The target was a bacterial toxin-antitoxin system toxin component of the PIN family.

Target sequence: MGKETKEGLRVVLDTNVFVSALLFRGETAKLVRWWQEGKIVPVVTGETYDELVTALKYPKFKLSAEESKAVMNEEVLPYIDVIEVTHPVKGTSPDPDDDKFLSCAVSGKTTYLVTGDKGLLSLGQYRGLRITGVREFIEKMEKK

Starting nanobody (VHH), numbered sequentially along the chain: EVQLVESGGGLVQAGGSLRLSCVASGIDIEDNRLAWYRQPPGNERDWVATILFRSTLYADSVKGRFTVSRDNAKNTLYLQMNSLEPEDTATYYCWDLQHDIWGQGTLVTVSS

Co-folded model of the target and the binder:
């Protein structure tokens, strides 16, 4: 297998969007299909990856430790790009815990941050990064 | 209400194959996350496989030998078990993760 053609669209998905895509029926299931097909490439850092691992273990999702590990190993890890934070972002989002997604998006040279969080959405854009909801992102991807 | 009924268990020789069925009522198979678990004699229930909306997950011990599938028209979840080993002997249950409903189980015995 030679080098692939142009890579898919680089995006950051906040943790809730990621979990919704992996575990629930709905429009977010299109995201899983798209990353499996290489149309989008989810970008993570160690910190955002660890948050996803933790979230999949929440009791309300009713996944055993073995199931959550299998989700990460089979449905996430083969498709994501794990990067280091090279351009940290601090004090930008209303919730400081959300700065990690901005740091990931900037350092990962991504086009979109996809989130349902109203604090992040209120920023609209950040240094050329577009911050958008799931439905809006899906509509943009389907228009091409 | 929600009911899950497993069938297809029985006695099979090592190396053989068996297909289990889980017929659902009160829910639509395609709208729910479902799992197969098994309980070996004298042991606790072990996870076998989980079907999500876009993917299927397998325990390492069954990967490559077991396959989960659905027939939405029959509202039935299947577990195809190939290359069976005596260690696969167990009562097999299907489970609806969303409603926390278990079937009553079907016994699989794998002999040497």
């Amino acid at each position: 297998m030679g080098k692939e053609t142009k890579e898919g669209l680089r995006v950051v998905l906040d943790t809730n969007v990621f979990v919704s895509a992996l575990l629930f029926r709905g429009e977010t299931a299109k995201l899983v299909r798209w990353w499996q097909e290489g149309k989008i490439v989810p970008v993570v850092t160690g910190e955002t990856y660890d948050e996803l691992v933790t979230a999949l273990k929440y009791p309300k999702f009713k996944l055993s430790a073995e199931e959550s590990k299998a989700v990460m190993n089979e449905e996430v890890l083969p498709y994501i790009d794990v990067i280091e934070v090279t351009h940290p972002v601090k004090g930008t989002s209303p919730d400081p815990d959300d700065d990690k997604f901005l740091s990931c998006a900037v350092s990962g040279k991504t086009t979109y941050l996809v989130t349902g969080d109203k604090g992040l959405l209120s920023l609209g854009q950040y240094r050329g990064l577009r911050i958008t909801g799931v439905r809006e992102f899906i509509e943009k991807m389907e228009k091409k | 209400e929600v009911q899950l009924v497993e069938s297809g268990g029985g006695l099979v020789q090592a190396g053989g194959s068996l297909r289990l069925s889980c017929v659902a009522s009160g829910i639509d198979i395609e709208d729910n996350r479902l799992a197969w678990y098994r309980q070996p004699p004298g042991n606790e229930r072990d996870w076998v496989a989980t079907i999500l909306f876009r993917s299927t997950l397998y325990a390492d011990s069954v990967k490559g030998r077991f396959t989960v599938s659905r027939d939405n028209a029959k509202n039935t979840l299947y577990l195809q078990m190939n290359s069976l080993e005596p260690e696969d002997t167990a009562t097999y249950y299907c489970w609806d993760l969303q409603h926390d409903i278990w079937g009553q189980g079907t016994l699989v015995t794998v002999s040497s």

All structures and binding effects reported here are computed estimates that have yet to be confirmed by experiment.

## Candidate 1: Q98R

In the starting design, which served as the first reference, binder Gln98 in CDR3 only grazed target Lys62. The predicted effect of Q98R on affinity was strongly detrimental. No reliable binding pose emerged, possibly because arginine brought a positive charge near that lysine.

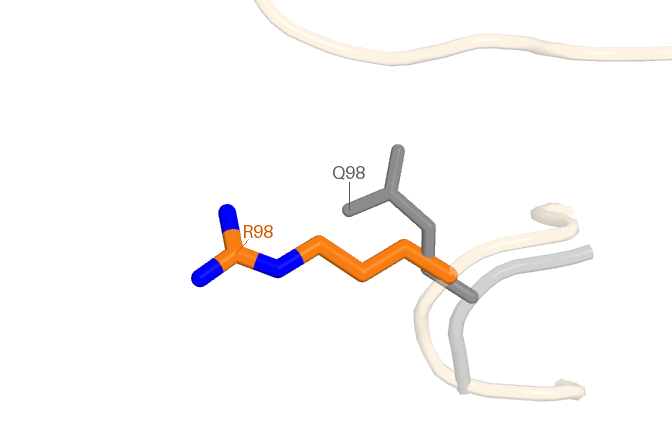
Close-up of Q98R, with the old side chain in gray and the new one in orange; target residues, blue in these views, are too distant to appear here. Each close-up shows one of several predicted models, with close polar atoms joined by dashes; only those that persist from model to model count as bonds in the text.

## Candidate 2: T56S

Binder Thr56 in CDR2 made marginal contact with target Glu74. Modeling suggested that, upon T56S, the binder retained its affinity. Serine made the same faint contact, so the threonine methyl group probably contributed little. The reference was unchanged.

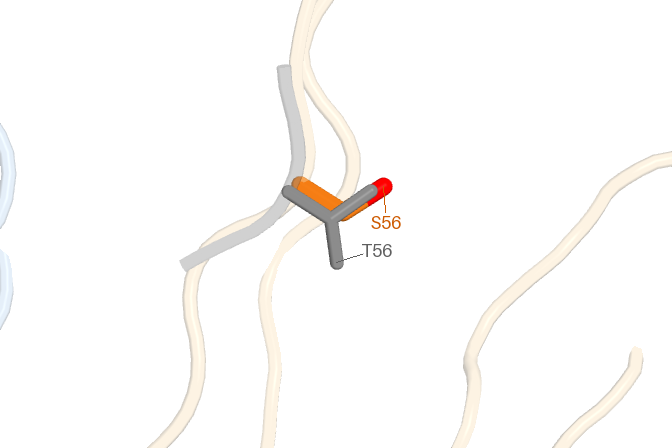
Close-up of T56S, with no target residue near enough to be drawn.

## Candidate 3: S55G

Binder Ser55 in CDR2 rested against Glu75 on a target helix. In our computational screen, S55G was predicted to weaken binding. The complex could not be modeled with confidence. Glycine may have both removed a useful contact and loosened the loop, and serine was kept.

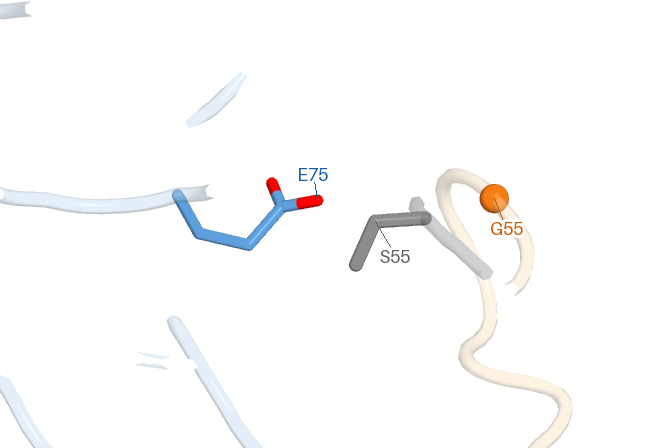
Close-up of S55G with target Glu75.

## Candidate 4: D31E

Binder Asp31 in CDR1 lay against target Arg25 and formed a salt bridge with it. No effect on affinity was expected from D31E. The longer glutamate kept the charge but only brushed Arg25, suggesting that the salt bridge was dispensable. The substitution was not adopted.

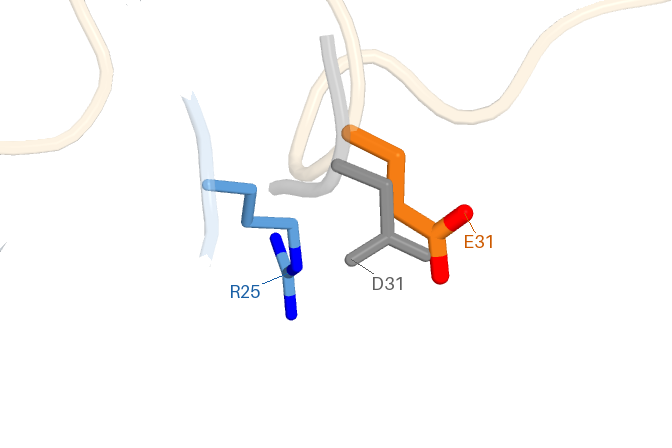
Close-up of D31E with target Arg25.

## Candidate 5: R33Q

Binder Arg33 in CDR1 hydrogen-bonded to the backbone of target Leu23 and Phe61 and packed against Leu23. Modeling suggested that, upon R33Q, the binder lost much of its affinity. No dependable pose was found. Glutamine can donate hydrogen bonds, but it is shorter and uncharged, and probably could not bridge the two target segments.

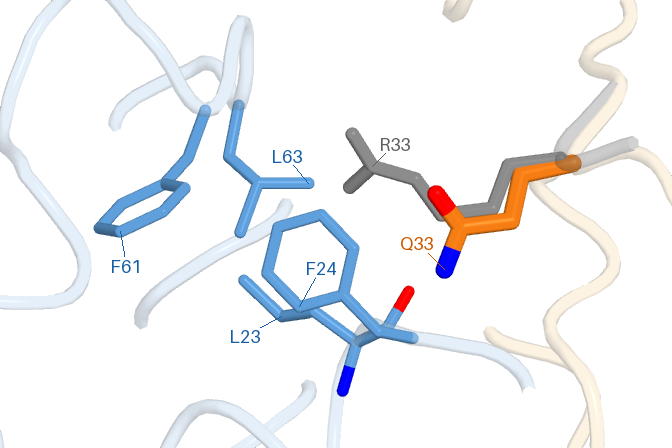
Close-up of R33Q, overlaid on the earlier design's pose, with target Leu23, Phe24, Phe61 and Leu63.

## Candidate 6: R33G

R33G removed the binder side chain that linked the backbones of target Leu23 and Phe61. In our screen, it was predicted to weaken binding severely. The binding mode was again uncertain. Together, the two variants suggested that arginine's reach and hydrogen-bonding tip anchored the interface, and it was retained.

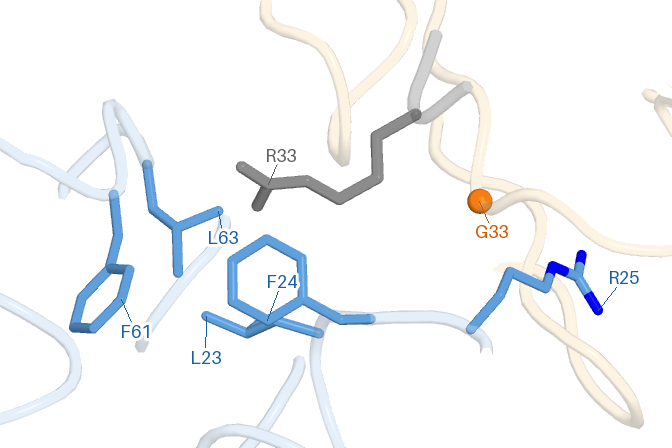
Close-up of R33G with target Leu23, Phe24, Arg25, Phe61 and Leu63.

## Candidate 7: L57H

Binder Leu57 in CDR2 packed against Ala70 and Val71 on a target helix. The computed effect of L57H on affinity was beneficial, and this candidate became the reference.

Histidine kept both contacts, extended to target Glu74 and Glu75, and hydrogen-bonded to Glu74. Elsewhere, binder Leu97 came to rest on target Lys62. The imidazole probably suited a surface where nonpolar residues adjoin acidic ones, since it can both pack and donate a hydrogen bond.

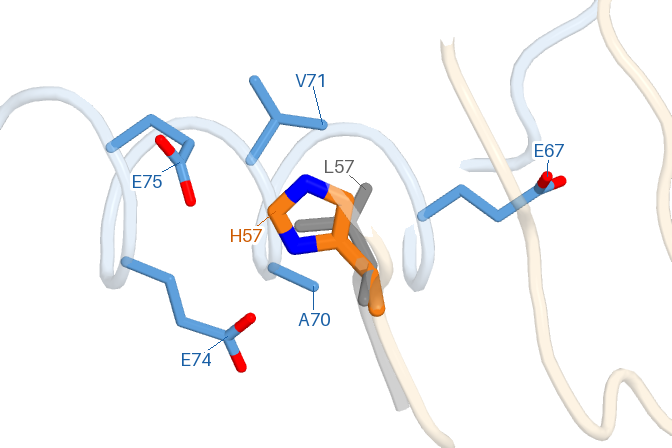
Close-up of L57H with target Glu67, Ala70, Val71, Glu74 and Glu75.

## Candidate 8: D31Y

In the new reference, binder Asp31 still formed its salt bridge with target Arg25. Modeling suggested that, upon D31Y, the binder lost affinity sharply, and aspartate was kept.

Tyrosine packed on Arg25, while binder Arg54 moved against target Arg33, bringing two positive charges together. That repulsion may have contributed. The lost salt bridge alone was an unlikely cause, because D31E had given it up at no predicted cost.

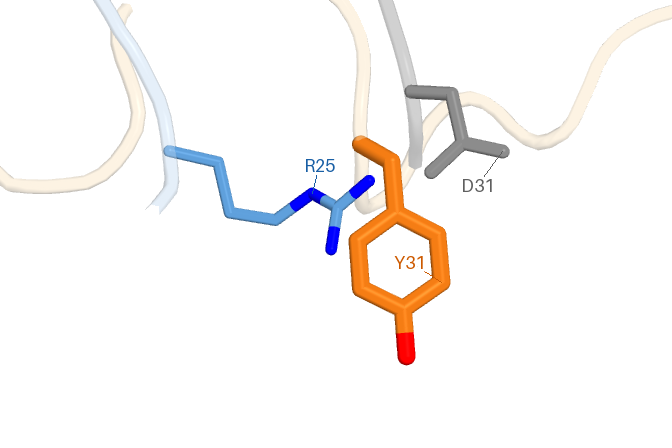
Close-up of D31Y with target Arg25.

## Candidate 9: L97I

Binder Leu97 in CDR3 lay against Lys62 in a target loop. Our screen predicted that L97I would leave binding unchanged. Isoleucine made the same contact, so shifting the branch point of an equally sized aliphatic side chain apparently mattered little. The reference stood.

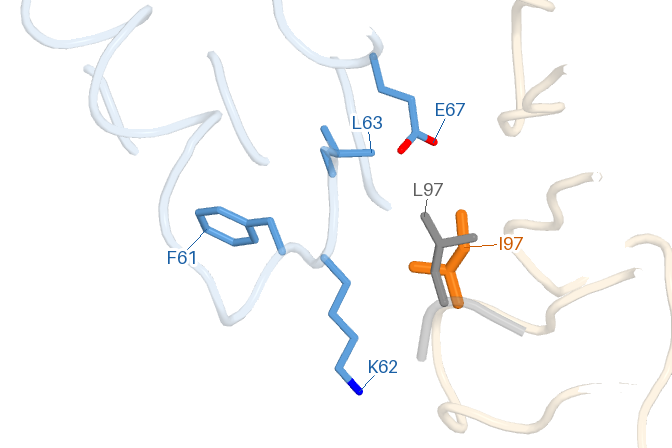
Close-up of L97I with target Phe61, Lys62, Leu63 and Glu67.

## Candidate 10: R54D

Binder Arg54 in CDR2 packed on Ala29 in a target helix. The predicted effect of R54D on affinity was detrimental, and it was not carried forward.

Aspartate made no persistent contact with the target. Binder His57 gained a hydrogen bond to target Glu75, and the backbone of binder Asp60 gained one to target Glu66, although this placed two acids close together. Binder Tyr37, Ser55 and Leu97 lost their respective contacts with target Glu67, Glu75 and Lys62. A short, charged side chain probably could not maintain the packing on Ala29.

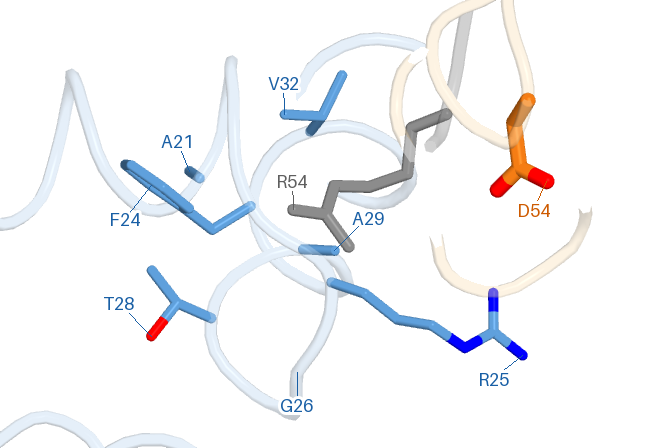
Close-up of R54D with target Ala21, Phe24, Arg25, Gly26, Thr28, Ala29 and Val32.

## Candidate 11: H57Y

Binder His57 contacted target Ala70, Val71, Glu74 and Glu75, with a hydrogen bond to Glu74. Modeling suggested that, upon H57Y, the binder suffered a large loss of affinity. No credible pose was obtained. Tyrosine may have been too long for a site that accommodated leucine and histidine, and His57 remained.

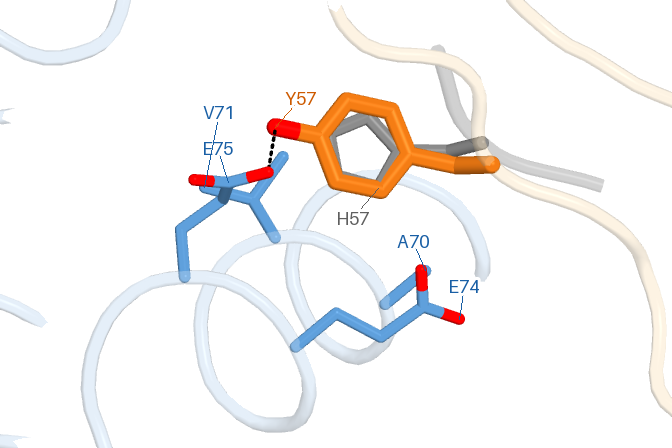
Close-up of H57Y with target Ala70, Val71, Glu74 and Glu75.

## Candidate 12: R54H

R54H replaced the binder arginine that rested on target Ala29. In our screen, it was predicted to strengthen binding, and it entered the reference.

Histidine also packed on Ala29, so the contacts did not explain the gain. A largely neutral ring may have preserved the packing that aspartate lost, while avoiding a positive charge near target Arg33.

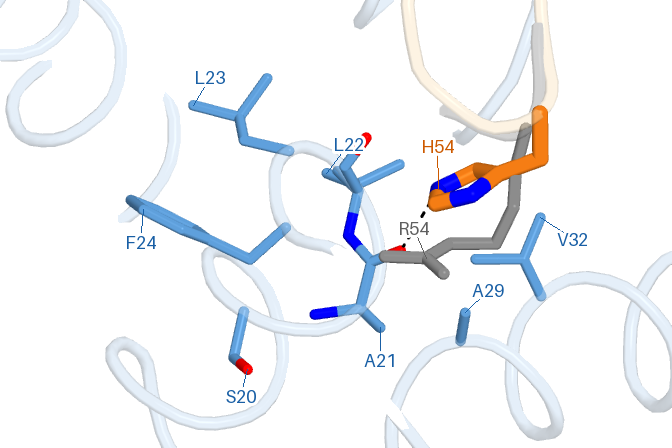
Close-up of R54H with target Ser20, Ala21, Leu22, Leu23, Phe24, Ala29 and Val32.

## Candidate 13: S55N

Binder Ser55 remained packed against target Glu75. The expected effect of S55N on affinity was strongly detrimental, and the reference was kept.

Asparagine made only slight contact with Glu75, although binder His54 and His57 both gained hydrogen bonds to it. These evidently did not compensate. Taken with S55G, the result suggested a close fit for serine that neither a larger side chain nor an absent one reproduced.

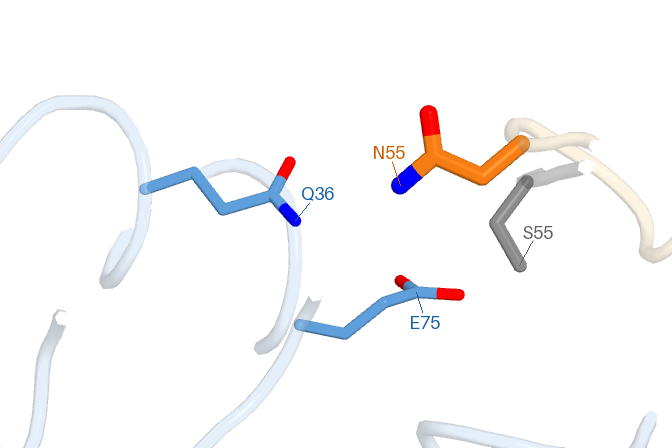
Close-up of S55N with target Gln36 and Glu75.

## Candidate 14: L97F

Binder Leu97 packed only on target Lys62. Modeling suggested that, upon L97F, the binder gained affinity, and this candidate became the reference.

Phenylalanine contacted target Phe24 and Phe61 as well as Lys62. Binder Arg33 gained a hydrogen bond to the backbone of target Lys62, packing on Leu63 and a salt bridge with Glu67. Meanwhile, binder Tyr37 lost its hydrogen bond to Glu67, and His57 its contact with Ala70. The larger ring probably filled an aromatic patch beyond the reach of leucine or isoleucine.

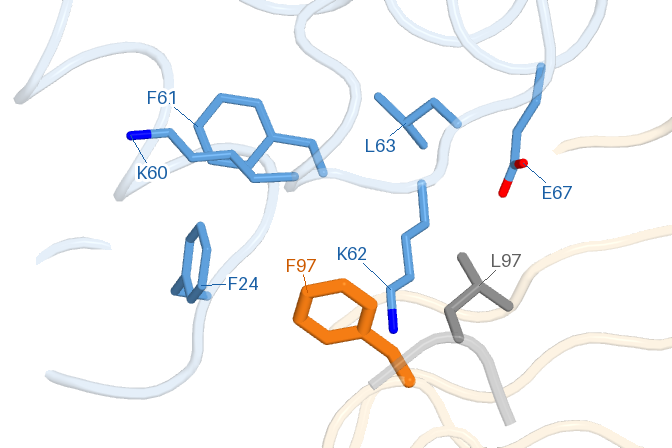
Close-up of L97F with target Phe24, Lys60, Phe61, Lys62, Leu63 and Glu67.

## Candidate 15: Y58L

Binder Tyr58 in CDR2 had only a glancing contact with target Ala70. In our screen, Y58L was predicted to leave binding unchanged. Leucine made no lasting target contact, consistent with a peripheral position. Tyrosine was kept.

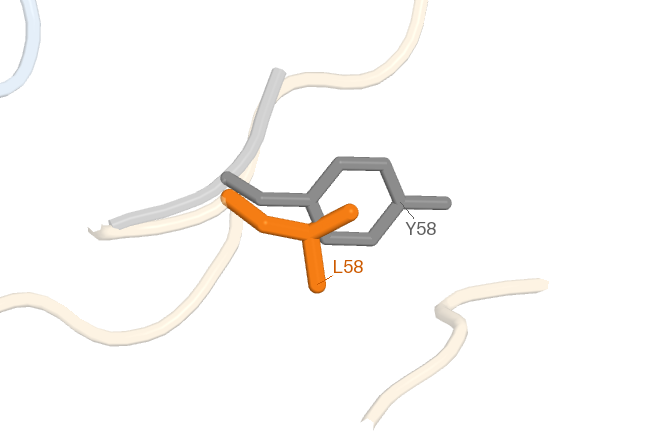
Close-up of Y58L, with no target residue near enough to be drawn.

## Candidate 16: D31F

At this stage, binder Asp31 packed on target Arg25 without a salt bridge. No effect on affinity was expected from D31F, and the reference was unchanged.

Phenylalanine likewise packed on Arg25. The contacts did not explain why it was tolerated when tyrosine was not. The two were tested on different references, so the tyrosine hydroxyl could not be singled out.

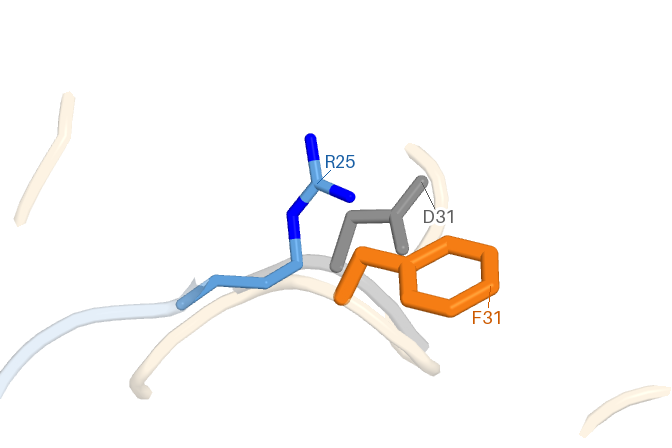
Close-up of D31F with target Arg25.

## Candidate 17: F53Q

Binder Phe53 in CDR2 packed against Phe24 and Arg25 in a target loop. Modeling suggested that, upon F53Q, the binder gained affinity, and the substitution was adopted.

Glutamine instead hydrogen-bonded to the backbone of target Gly26 and packed on Ala29. Binder Asn32 also gained a hydrogen bond to target Arg25. The flexible amide probably matched the loop's exposed polar groups better than a phenyl ring had.

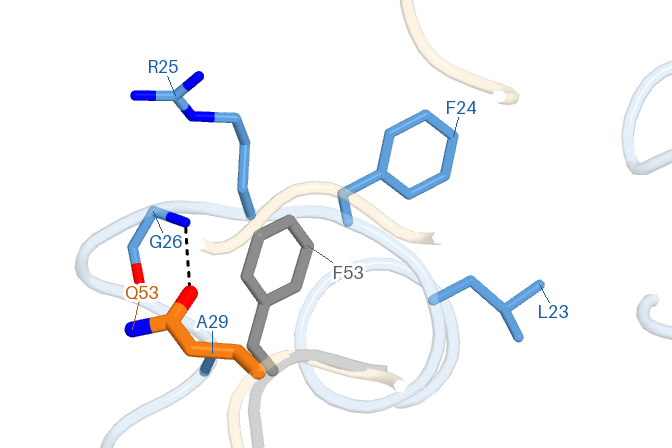
Close-up of F53Q with target Leu23, Phe24, Arg25, Gly26 and Ala29.

## Final design and target preferences

The best design overall carried F53Q+R54H+L57H+L97F. It was predicted to bind far better than the starting nanobody, and its interface was modeled with confidence.

Final sequence: EVQLVESGGGLVQAGGSLRLSCVASGIDIEDNRLAWYRQPPGNERDWVATILQHSTHYADSVKGRFTVSRDNAKNTLYLQMNSLEPEDTATYYCWDFQHDIWGQGTLVTVSS

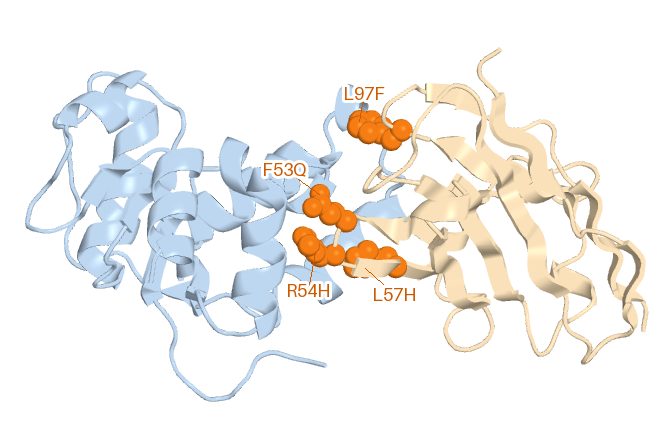
The final complex, with the target in pale blue, the binder in pale orange and the side chains that differ from the start as orange spheres.

The predictions favored two central features: arginine at binder position 33, bonding to the backbone of target Phe61 and Lys62 and pairing with Glu67, and phenylalanine at binder position 97, against target Phe24, Phe61 and Lys62.

In CDR2, they favored polar side chains of small to moderate size that could also pack. Binder Gln53 engaged target Gly26 and Ala29. Binder His54 lay on target Ala29, Val32 and Arg33, and in the final model hydrogen-bonded to the Ala29 backbone and, through its own backbone, to Gln36. On the target's acidic helix, binder Ser55 fitted against Glu75, while His57 packed on Val71 and bonded to Glu74.

Binder residues that were never varied supported this core. Glu30 and Asn32 hydrogen-bonded to target Arg25, Trp47 and Thr50 engaged target Glu67, Lys63 paired with target Glu74, and Trp95 and Asp100 contacted target Lys62.

The predictions argued against shortening binder Arg33, and against aspartate at binder position 54, glycine or asparagine at 55, tyrosine at 31 or 57, and arginine at 98. Binder positions 56 and 58 tolerated the substitutions tried, and position 31 tolerated glutamate and phenylalanine, but none of these offered a predicted gain.